# Side-chain changes in a minibinder for molybdopterin synthase

The starting design is a 93-residue minibinder, modelled with three helices and its N-terminal loop against the catalytic subunit of a bacterial molybdopterin synthase.

Target sequence: MEHITDQVLDPEVLKRETENPTCGALVVFEGTVRNHHRGRQVQRMEYTAYKPLAERVLQELEEETKQRFGVVECRIVHRIGELAIGEASVVIVVRSAHRGDAFDAAEWAIDTLKQRVPIWKNDFYTDGTRAYQDGVPLSACGSGEHDSTASDSASSRGS

Starting binder: SPQEIPIEKFEEVAKALEEEGFSTQQAQRAVMAGPELQELMKNASDEQIKRFIRESFHGVGKERLLKMAKVLAKQFGPSEEYVEKLKKIIESL

Modelled complex:
């Protein structure tokens, strides 16, 4: 299964592929492009990846999530390339017998994804500057403002 | 193309950078930046190369950039001329 795509993500595909009559819970997480970051207006967003390793790490993360939380299905697809405001960059689908494990698994999966996967987010701001959002303070045009924390990426896990 | 770097080599170089105190994300991005930087070093102006470095690694001080460059040179074996030019460019940031 391909985990990295340059196509628009469709959660319904993953929901259909993971249908299982033994499961009483389904959790879908979508990470979506916001119109601002740290008080600045975002014009567009770009995701890049080192695909060979990203595919392996995402596959391993799916399996680890299932083992850790005892869930039946964990499927992750991440979009790369240019995304518009409101588009989903990542979809995680979890299926389990009961809801508690599914919620816990989905939260852990997105947090762990942001820590391990060689995928980088680059915001393009309306003032013509850009910044990578992977815990390295960035300024494309020498502005003094940086997004300095990977924890900001992790703390957006509810989004 | 950075996508053509074999996974084993990618992981080896990233690990070497992590051992020097770079985050996993910094290390992996450094490995990914290598091929593009090499192409820029052949054909682009010093100002274009500086812009690429600033965009890729801004917030990383000159001393840490020099350490990153040394690890990459050790792992990939670029020419002495390339290494000296890159060092000069980093020092002028």
């Amino acid at each position: 299964m391909e985990h990295i795509t340059d196509q628009v993500l469709d959660p319904e595909v993953l929901k259909r592929e993971t249908e299982n009559p033994t499961c009483g819970a389904l959790v879908v997480f979508e990470g979506t492009v916001r119109n601002h970051h740290r008080g600045r207006q975002v014009q567009r967003m770009e995701y890049t990846a080192y695909k060979p390793l990203a595919e392996r790490v995402l596959q391993e993360l799916e399996e680890e999530t299932k083992q850790r939380f005892g869930v039946v299905e964990c499927r992750i697809v991440h979009r790369i390339g240019e995304l518009a405001i409101g588009e989903a960059s990542v979809v995680i689908v979890v299926r389990s017998a009961h809801r508690g494990d599914a919620f816990d698994a989905a939260e852990w999966a997105i947090d762990t994804l942001k820590q391990r996967v060689p995928i980088w987010k680059n915001d393009f701001y309306t003032d013509g500057t850009r910044a990578y959002q992977d815990g390295v303070p960035l300024s494309a045009c020498g502005s003094g403002e940086h997004d300095s924390t990977a924890s900001d990426s992790a703390s957006s896990r509810g989004s | 193309s950075p996508q053509e770097i074999p996974i084993e080599k990618f992981e080896e170089v990233a690990k070497a950078l992590e051992e020097e105190g770079f985050s996993t994300q910094q290390a992996q991005r450094a490995v990914m930046a290598g091929p593009e930087l090499q192409e820029l070093m052949k054909n682009a102006s010093d100002e274009q190369i500086k812009r690429f470095i600033r965009e890729s690694f801004h917030g990383v001080g000159k001393e840490r950039l020099l350490k990153m460059a040394k690890v990459l040179a050790k792992q990939f074996g670029p020419s002495e001329e390339y290494v000296e030019k890159l060092k000069k460019i980093i020092e002028s940031l």

The binder's Gln3 and Ile5 hydrogen-bond along the target's Ala49–Lys51 stretch, and its first helix covers target Tyr50, Pro52 and Leu53. The second helix gathers around target Trp120, while the third forms a salt bridge with target Arg130.

All structures and effects on binding come from computed complexes and their scores, not from measurements. Every change is in the binder, and each mutant is compared with the parent sequence, the best design up to that point.

## Ile5→Thr and Ile7→Ala

Q: What happens when two isoleucines become smaller residues?

A: The mutant is predicted to bind much more weakly and has no reliable placement. In the parent sequence, loop residue Ile5 hydrogen-bonds to target Tyr50 through its backbone, which threonine could also do. Ile7, in the first helix, rests on target Pro52 and Leu53. Alanine would cover less of that nonpolar patch, though either change could be responsible.

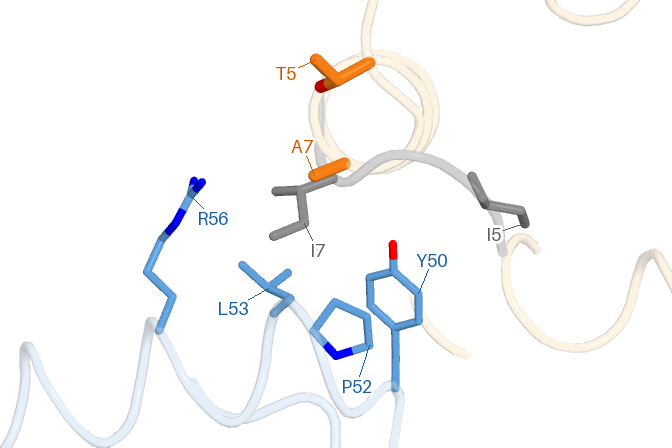
Ile5→Thr and Ile7→Ala near target Tyr50, Pro52 and Leu53, with old side chains gray, new ones orange and target residues blue. In every panel, a dashed line is a polar contact in that particular model; the description keeps to bonds found in a majority of the models.

## Ile5→Glu and His58→Gln

Q: How do these two loop changes fare?

A: They are far inferior by the score, and the docking becomes uncertain. His58 only grazes target Ala131, Ser139 and Ala140, so it has few contacts to lose. Glutamate brings a charge beside the backbone bond to target Tyr50 and may unsettle that loop.

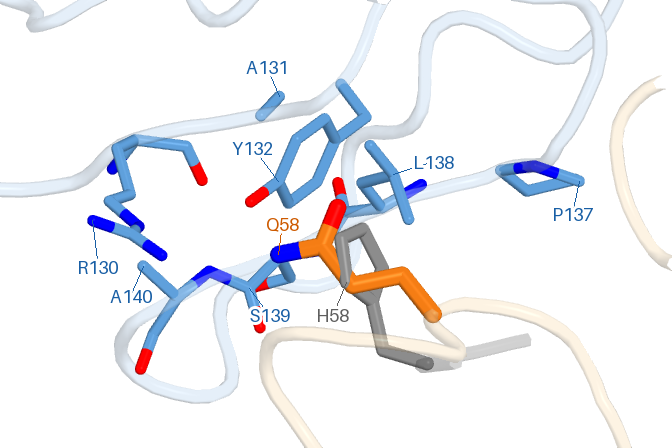
His58→Gln near target Ala131, Tyr132, Ser139 and Ala140.

## Ile5→Val, Met32→Leu and Glu55→Trp

Q: What follows from two aliphatic swaps and a new tryptophan?

A: Predicted binding weakens, with no dependable pose. Tryptophan cannot reproduce the salt bridge from third-helix Glu55 to target Arg130. In the second helix, branched leucine may fit target Tyr50 and Trp120 less well than flexible Met32 does. Valine also shortens residue 5, and the three effects cannot be separated.

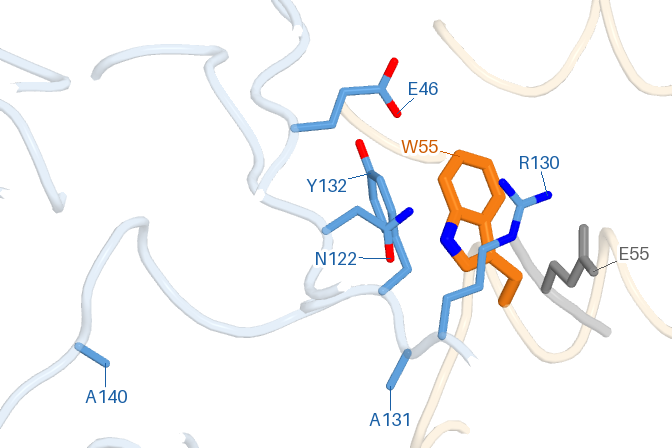
Glu55→Trp near target Arg130, Ala131 and Tyr132.

## Phe10→His, Gln28→Ile and Glu55→Tyr

Q: What does one change in each helix do?

A: The mutant is greatly inferior by the score, and its position is unresolved. Phe10 lies against target Tyr50 and Leu53, a surface that probably suits polar histidine less. Gln28 meets target Pro118 and Trp120, where isoleucine would be less adaptable. Tyrosine also removes the charge that pairs with target Arg130.

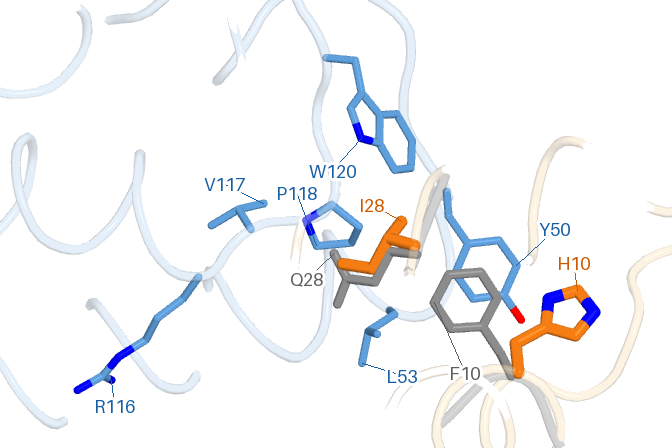
Phe10→His and Gln28→Ile near target Tyr50, Leu53, Pro118 and Trp120.

## Glu11→Trp and Gln28→Leu

Q: What is the effect of making these positions hydrophobic?

A: The pair is predicted to weaken binding sharply, leaving no trustworthy complex. First-helix Glu11 both touches target Leu53 and forms a salt bridge with target Arg56. Tryptophan might supply the packing, but not the charge. Leucine's fit at target Pro118 and Trp120 cannot be judged separately.

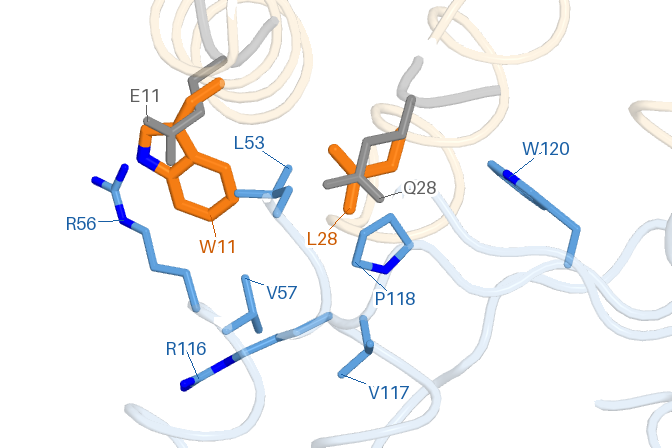
Glu11→Trp and Gln28→Leu near target Leu53, Arg56, Pro118 and Trp120.

## Glu11→Gly, Gln25→Tyr and Gln28→Leu

Q: How does Leu28 fare alongside glycine and tyrosine?

A: This mutant is far inferior by the score and lacks a clear pose. Glycine removes the side chain that reaches target Arg56 and tends to destabilize helices. Second-helix Gln25 hydrogen-bonds to target Trp120 and the backbone of target Val117, an arrangement that a rigid phenol is unlikely to copy.

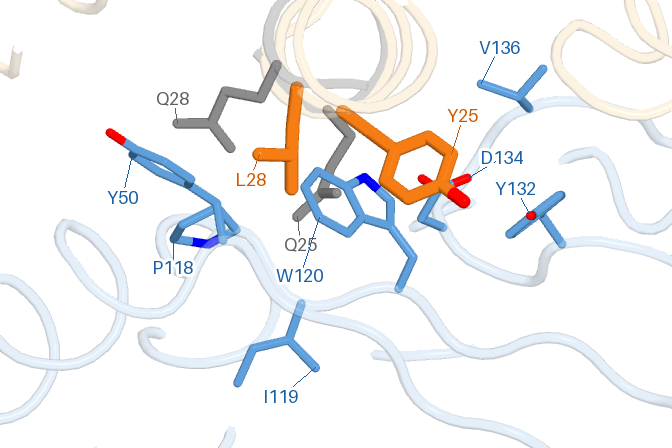
Gln25→Tyr and Gln28→Leu near target Pro118, Trp120 and Asp134.

## Gln25→Arg

Q: What does arginine do here on its own?

A: It is predicted to strengthen binding, and the mutant becomes the parent sequence. Residue 25 gives up its bond to target Trp120 and its contact with target Asp134, but now hydrogen-bonds to the backbone of target Lys114, Val117 and Ile119. Arginine's long reach and multiple donors plausibly suit these carbonyls. The binder also shifts, and its Arg29 gains a hydrogen bond to target Tyr132.

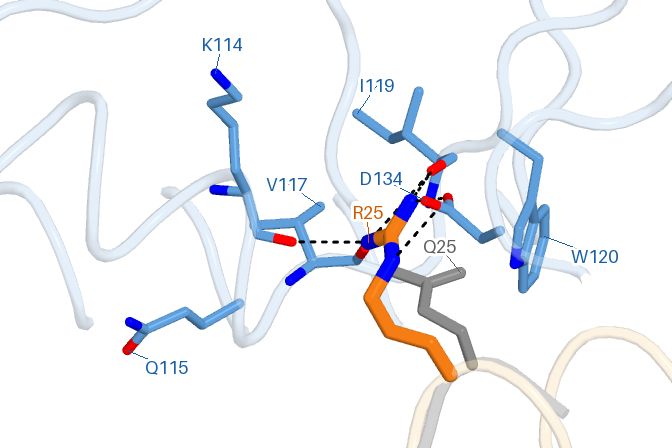
Gln25→Arg near target Lys114, Val117, Ile119 and Trp120.

## Gln28→Met and Met32→Tyr

Q: How do these second-helix changes compare with the parent sequence?

A: They are superior by the score, and both carry forward. Gln28 touches only target Trp120 in the parent, whereas Met28 also reaches Pro118. Tyr32 retains methionine's contacts with target Tyr50 and Trp120 and adds Ala49. Broader packing probably helps. As the pose moves, binder Arg25 meets target Gln115, while binder Ile7 loses contact with target Tyr50 and binder Arg29 loses its new hydrogen bond.

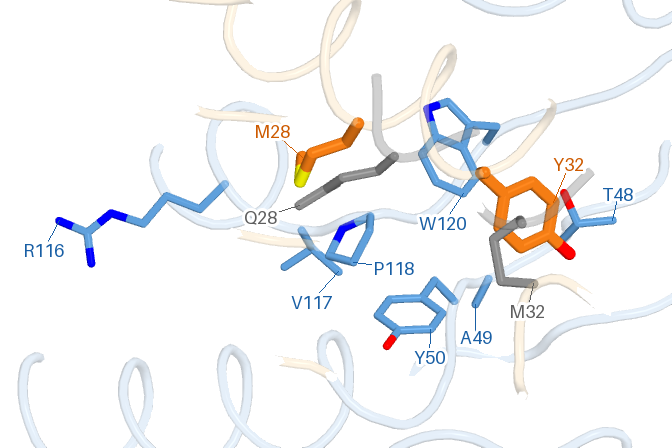
Gln28→Met and Met32→Tyr near target Ala49, Tyr50, Pro118 and Trp120.

## Glu8→Pro and Glu11→Asp

Q: What comes of replacing two first-helix glutamates?

A: Predicted binding weakens greatly, and no convincing placement emerges. Aspartate keeps the charge of Glu11 but may be too short to serve both Leu53 and Arg56 on the target. Glu8 has no lasting target contact, although proline could alter the start of the helix.

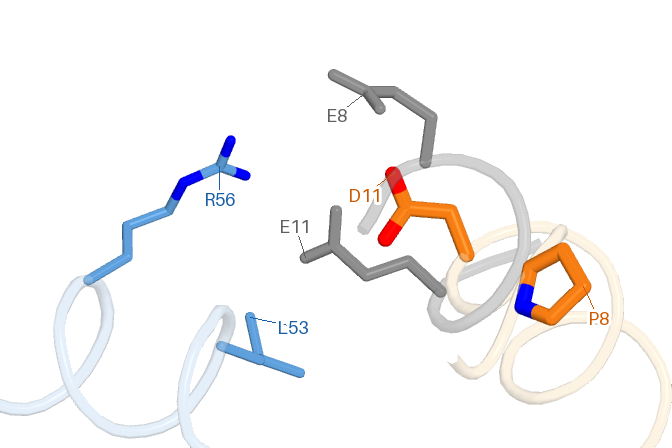
Glu8→Pro and Glu11→Asp near target Leu53 and Arg56.

## Arg25→Gln and Ser56→Asn

Q: What happens when glutamine returns, together with a third-helix change?

A: The mutant is superior by the score and replaces the parent sequence. In a shifted pose, Gln25 keeps arginine's contact with target Gln115 and backbone bond to Val117, trading the bond to Ile119 for bonds to the Lys114 backbone and Trp120. Binder Ser56 only brushes target Tyr132, and Asn56 finds no steady partner. The preference at position 25 may depend on its new neighbours, but Asn56 could contribute too.

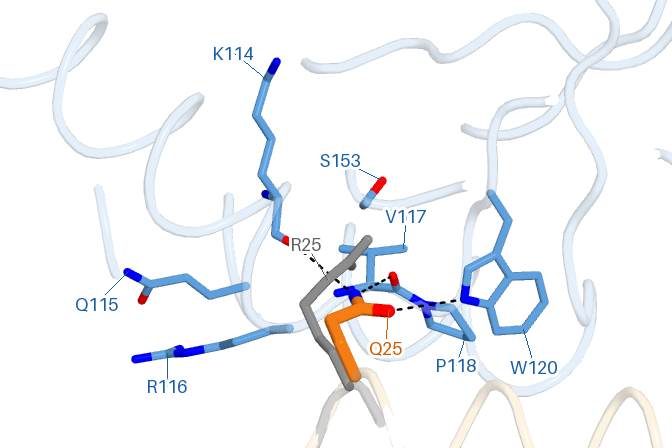
Arg25→Gln near target Lys114, Gln115, Val117 and Trp120.

## Ile7→Leu, Thr24→Asn and Tyr32→Trp

Q: How do three fairly conservative changes fare?

A: Together they are predicted to weaken binding. Leu7 keeps isoleucine's contacts with target Tyr50, Pro52 and Leu53. In the second helix, Asn24 skims target Gln115 and Arg116, where threonine skims only Gln115. Trp32 adds target Thr48 to tyrosine's partners, and the binder moves. These contacts do not explain the decline, but they show that touching more residues need not help.

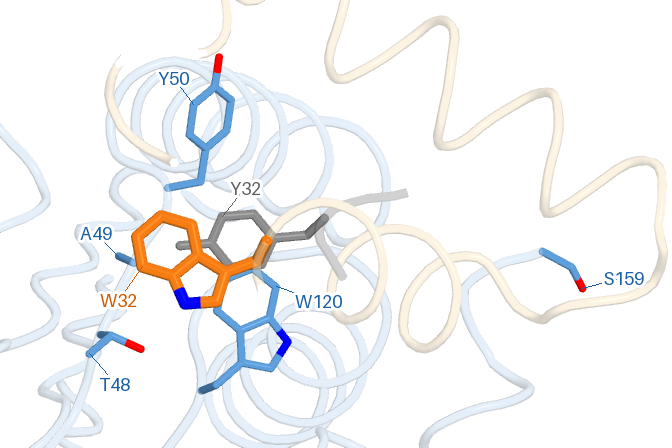
Tyr32→Trp near target Thr48, Ala49, Tyr50 and Trp120.

## Tyr32→Glu, Arg51→Val and Phe52→Met

Q: What is the result of changing position 32 and two third-helix residues?

A: The mutant is far inferior by the score, with no reliable docking. Glutamate would put a charge where Tyr32 lies against target Tyr50 and Trp120, probably a poor match. Binder Arg51 and Phe52 have no persistent target partners, so any effect from them may act through the fold.

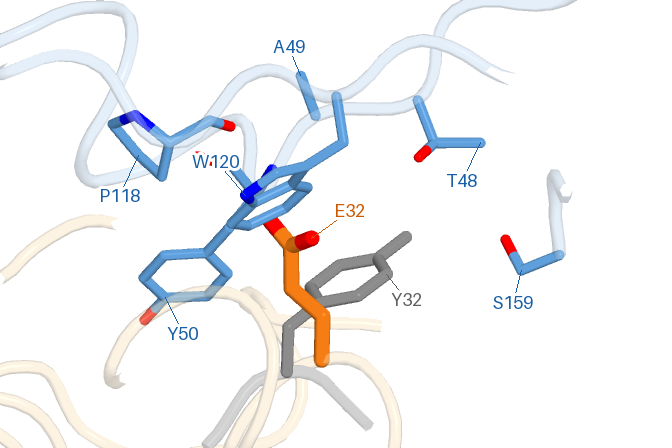
Tyr32→Glu near target Ala49, Tyr50 and Trp120.

## Phe10→Asn, Glu11→Trp and Phe52→Trp

Q: What does redistributing the aromatic rings do?

A: It is predicted to weaken binding severely, and the pose is uncertain. Small, polar asparagine would cover less of target Tyr50 and Leu53 than Phe10 does, while Trp11 forfeits the salt bridge to target Arg56. Enlarging binder residue 52, which has no steady target contact, could also disturb the fold.

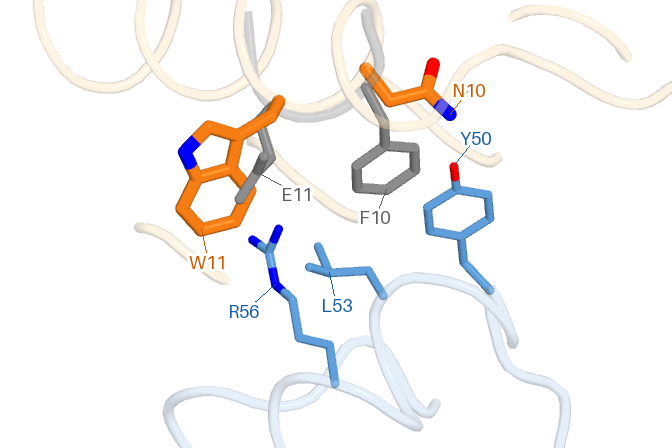
Phe10→Asn and Glu11→Trp near target Tyr50, Leu53 and Arg56.

## Tyr32→Met

Q: What happens when methionine alone is restored?

A: Predicted binding becomes much weaker. Met32 still touches target Tyr50 and Trp120 but loses Ala49. The pose shifts, and binder Met28 picks up contact with target Trp120 without making up the loss. This single change shows that tyrosine matters in this parent sequence, probably because its broad ring fills the site better.

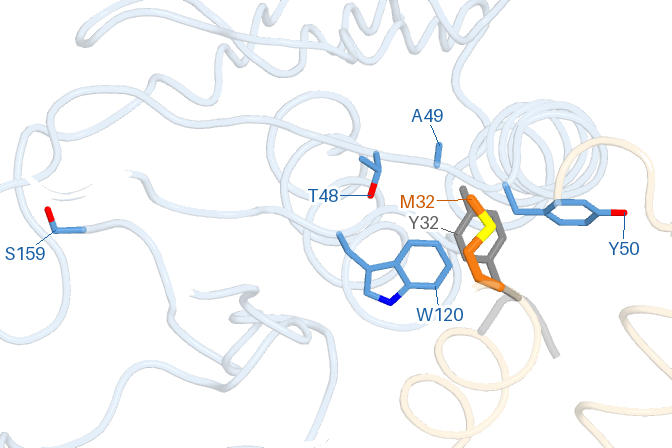
Tyr32→Met near target Ala49, Tyr50 and Trp120.

## Ile5→Leu, Pro35→Val and Arg51→Gln

Q: How does a loop change fare with two helix changes?

A: The mutant is superior by the score, and all three changes are kept. Leu5 preserves the backbone bond to target Tyr50. Binder positions 35 and 51 make no steady target contact before or after. With a shift in pose, binder Tyr32 exchanges target Ala49 for Thr48. The contacts offer little explanation, though removing proline might relax the second helix.

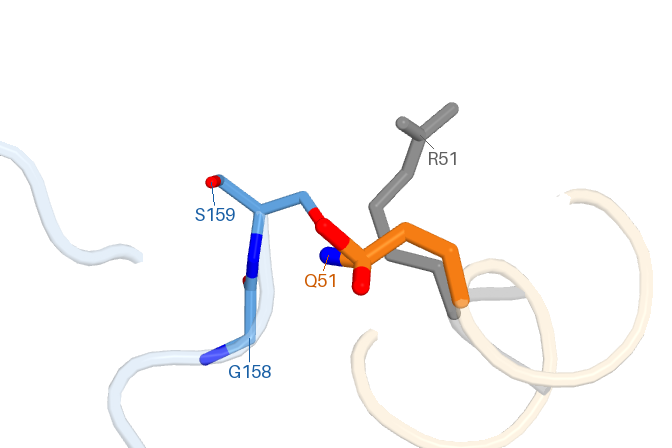
Arg51→Gln near target Gly158 and Ser159.

## Gln3→Met, Phe10→Trp and Val60→Asp

Q: What do two loop changes and a larger ring produce?

A: The mutant is far inferior by the score and has no dependable placement. Methionine lacks the amide with which Gln3 hydrogen-bonds to the backbone of target Ala49 and Lys51. Trp10 may crowd target Tyr50 and Leu53. Loop residue Val60 has no steady target contact, leaving aspartate's role unclear.

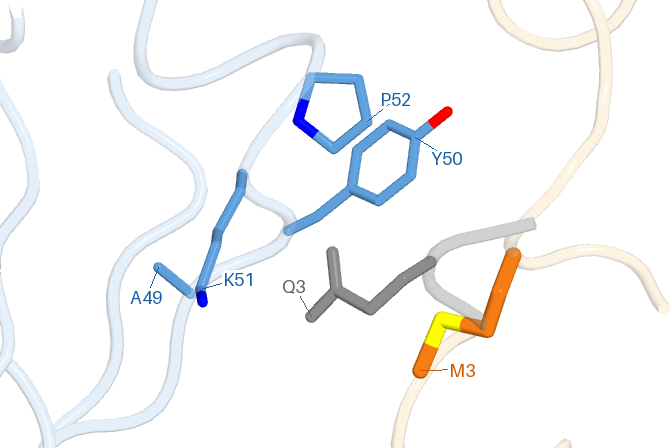
Gln3→Met near target Ala49, Tyr50 and Lys51.

## The resulting design

The best design carries Ile5→Leu, Gln28→Met, Met32→Tyr, Pro35→Val, Arg51→Gln and Ser56→Asn, with glutamine back at position 25. It is far superior to the start by the score, and its interface is predicted with confidence.

Final binder: SPQELPIEKFEEVAKALEEEGFSTQQAMRAVYAGVELQELMKNASDEQIKQFIRENFHGVGKERLLKMAKVLAKQFGPSEEYVEKLKKIIESL

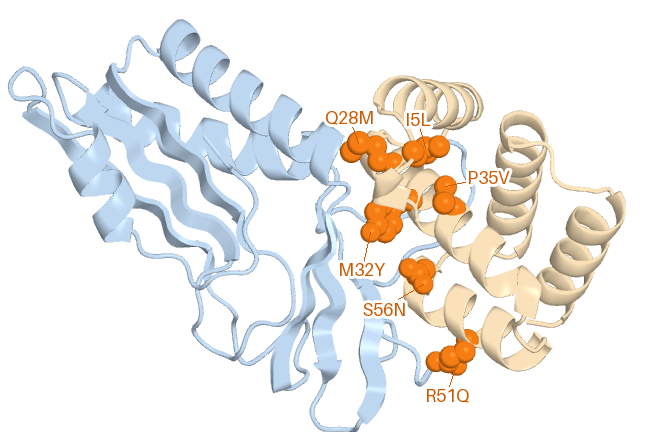
The whole final complex, with the target pale blue, the binder pale orange and side chains that differ from the start as orange spheres.

## What this target wants from a binder

The predictions favor nonpolar cover over two target patches. Binder Ile7 and Phe10 cover the Tyr50, Pro52 and Leu53 patch, while binder Met28, Arg29 and Tyr32 share the surface around Pro118 and Trp120. Tyrosine over methionine at position 32 is the clearest preference.

They also favor polar groups that reach specific partners. Binder Gln3 bonds to the target backbone at Ala49 and Lys51, and the backbones of binder residues 5 and 7 bond to target Tyr50. Position 25 suits a flexible donor, glutamine or arginine depending on context, facing the target backbone around Val117. Binder Glu11 and Glu55 pair with target Arg56 and Arg130, and binder Asn56 and His58 end up against target Tyr132.

The predictions argue against losing either glutamate, shrinking residue 7, putting polar residues at 10 or a charge at 32, and introducing tryptophan merely for extra bulk. These cautions are tentative, because each comes from mutants carrying several changes.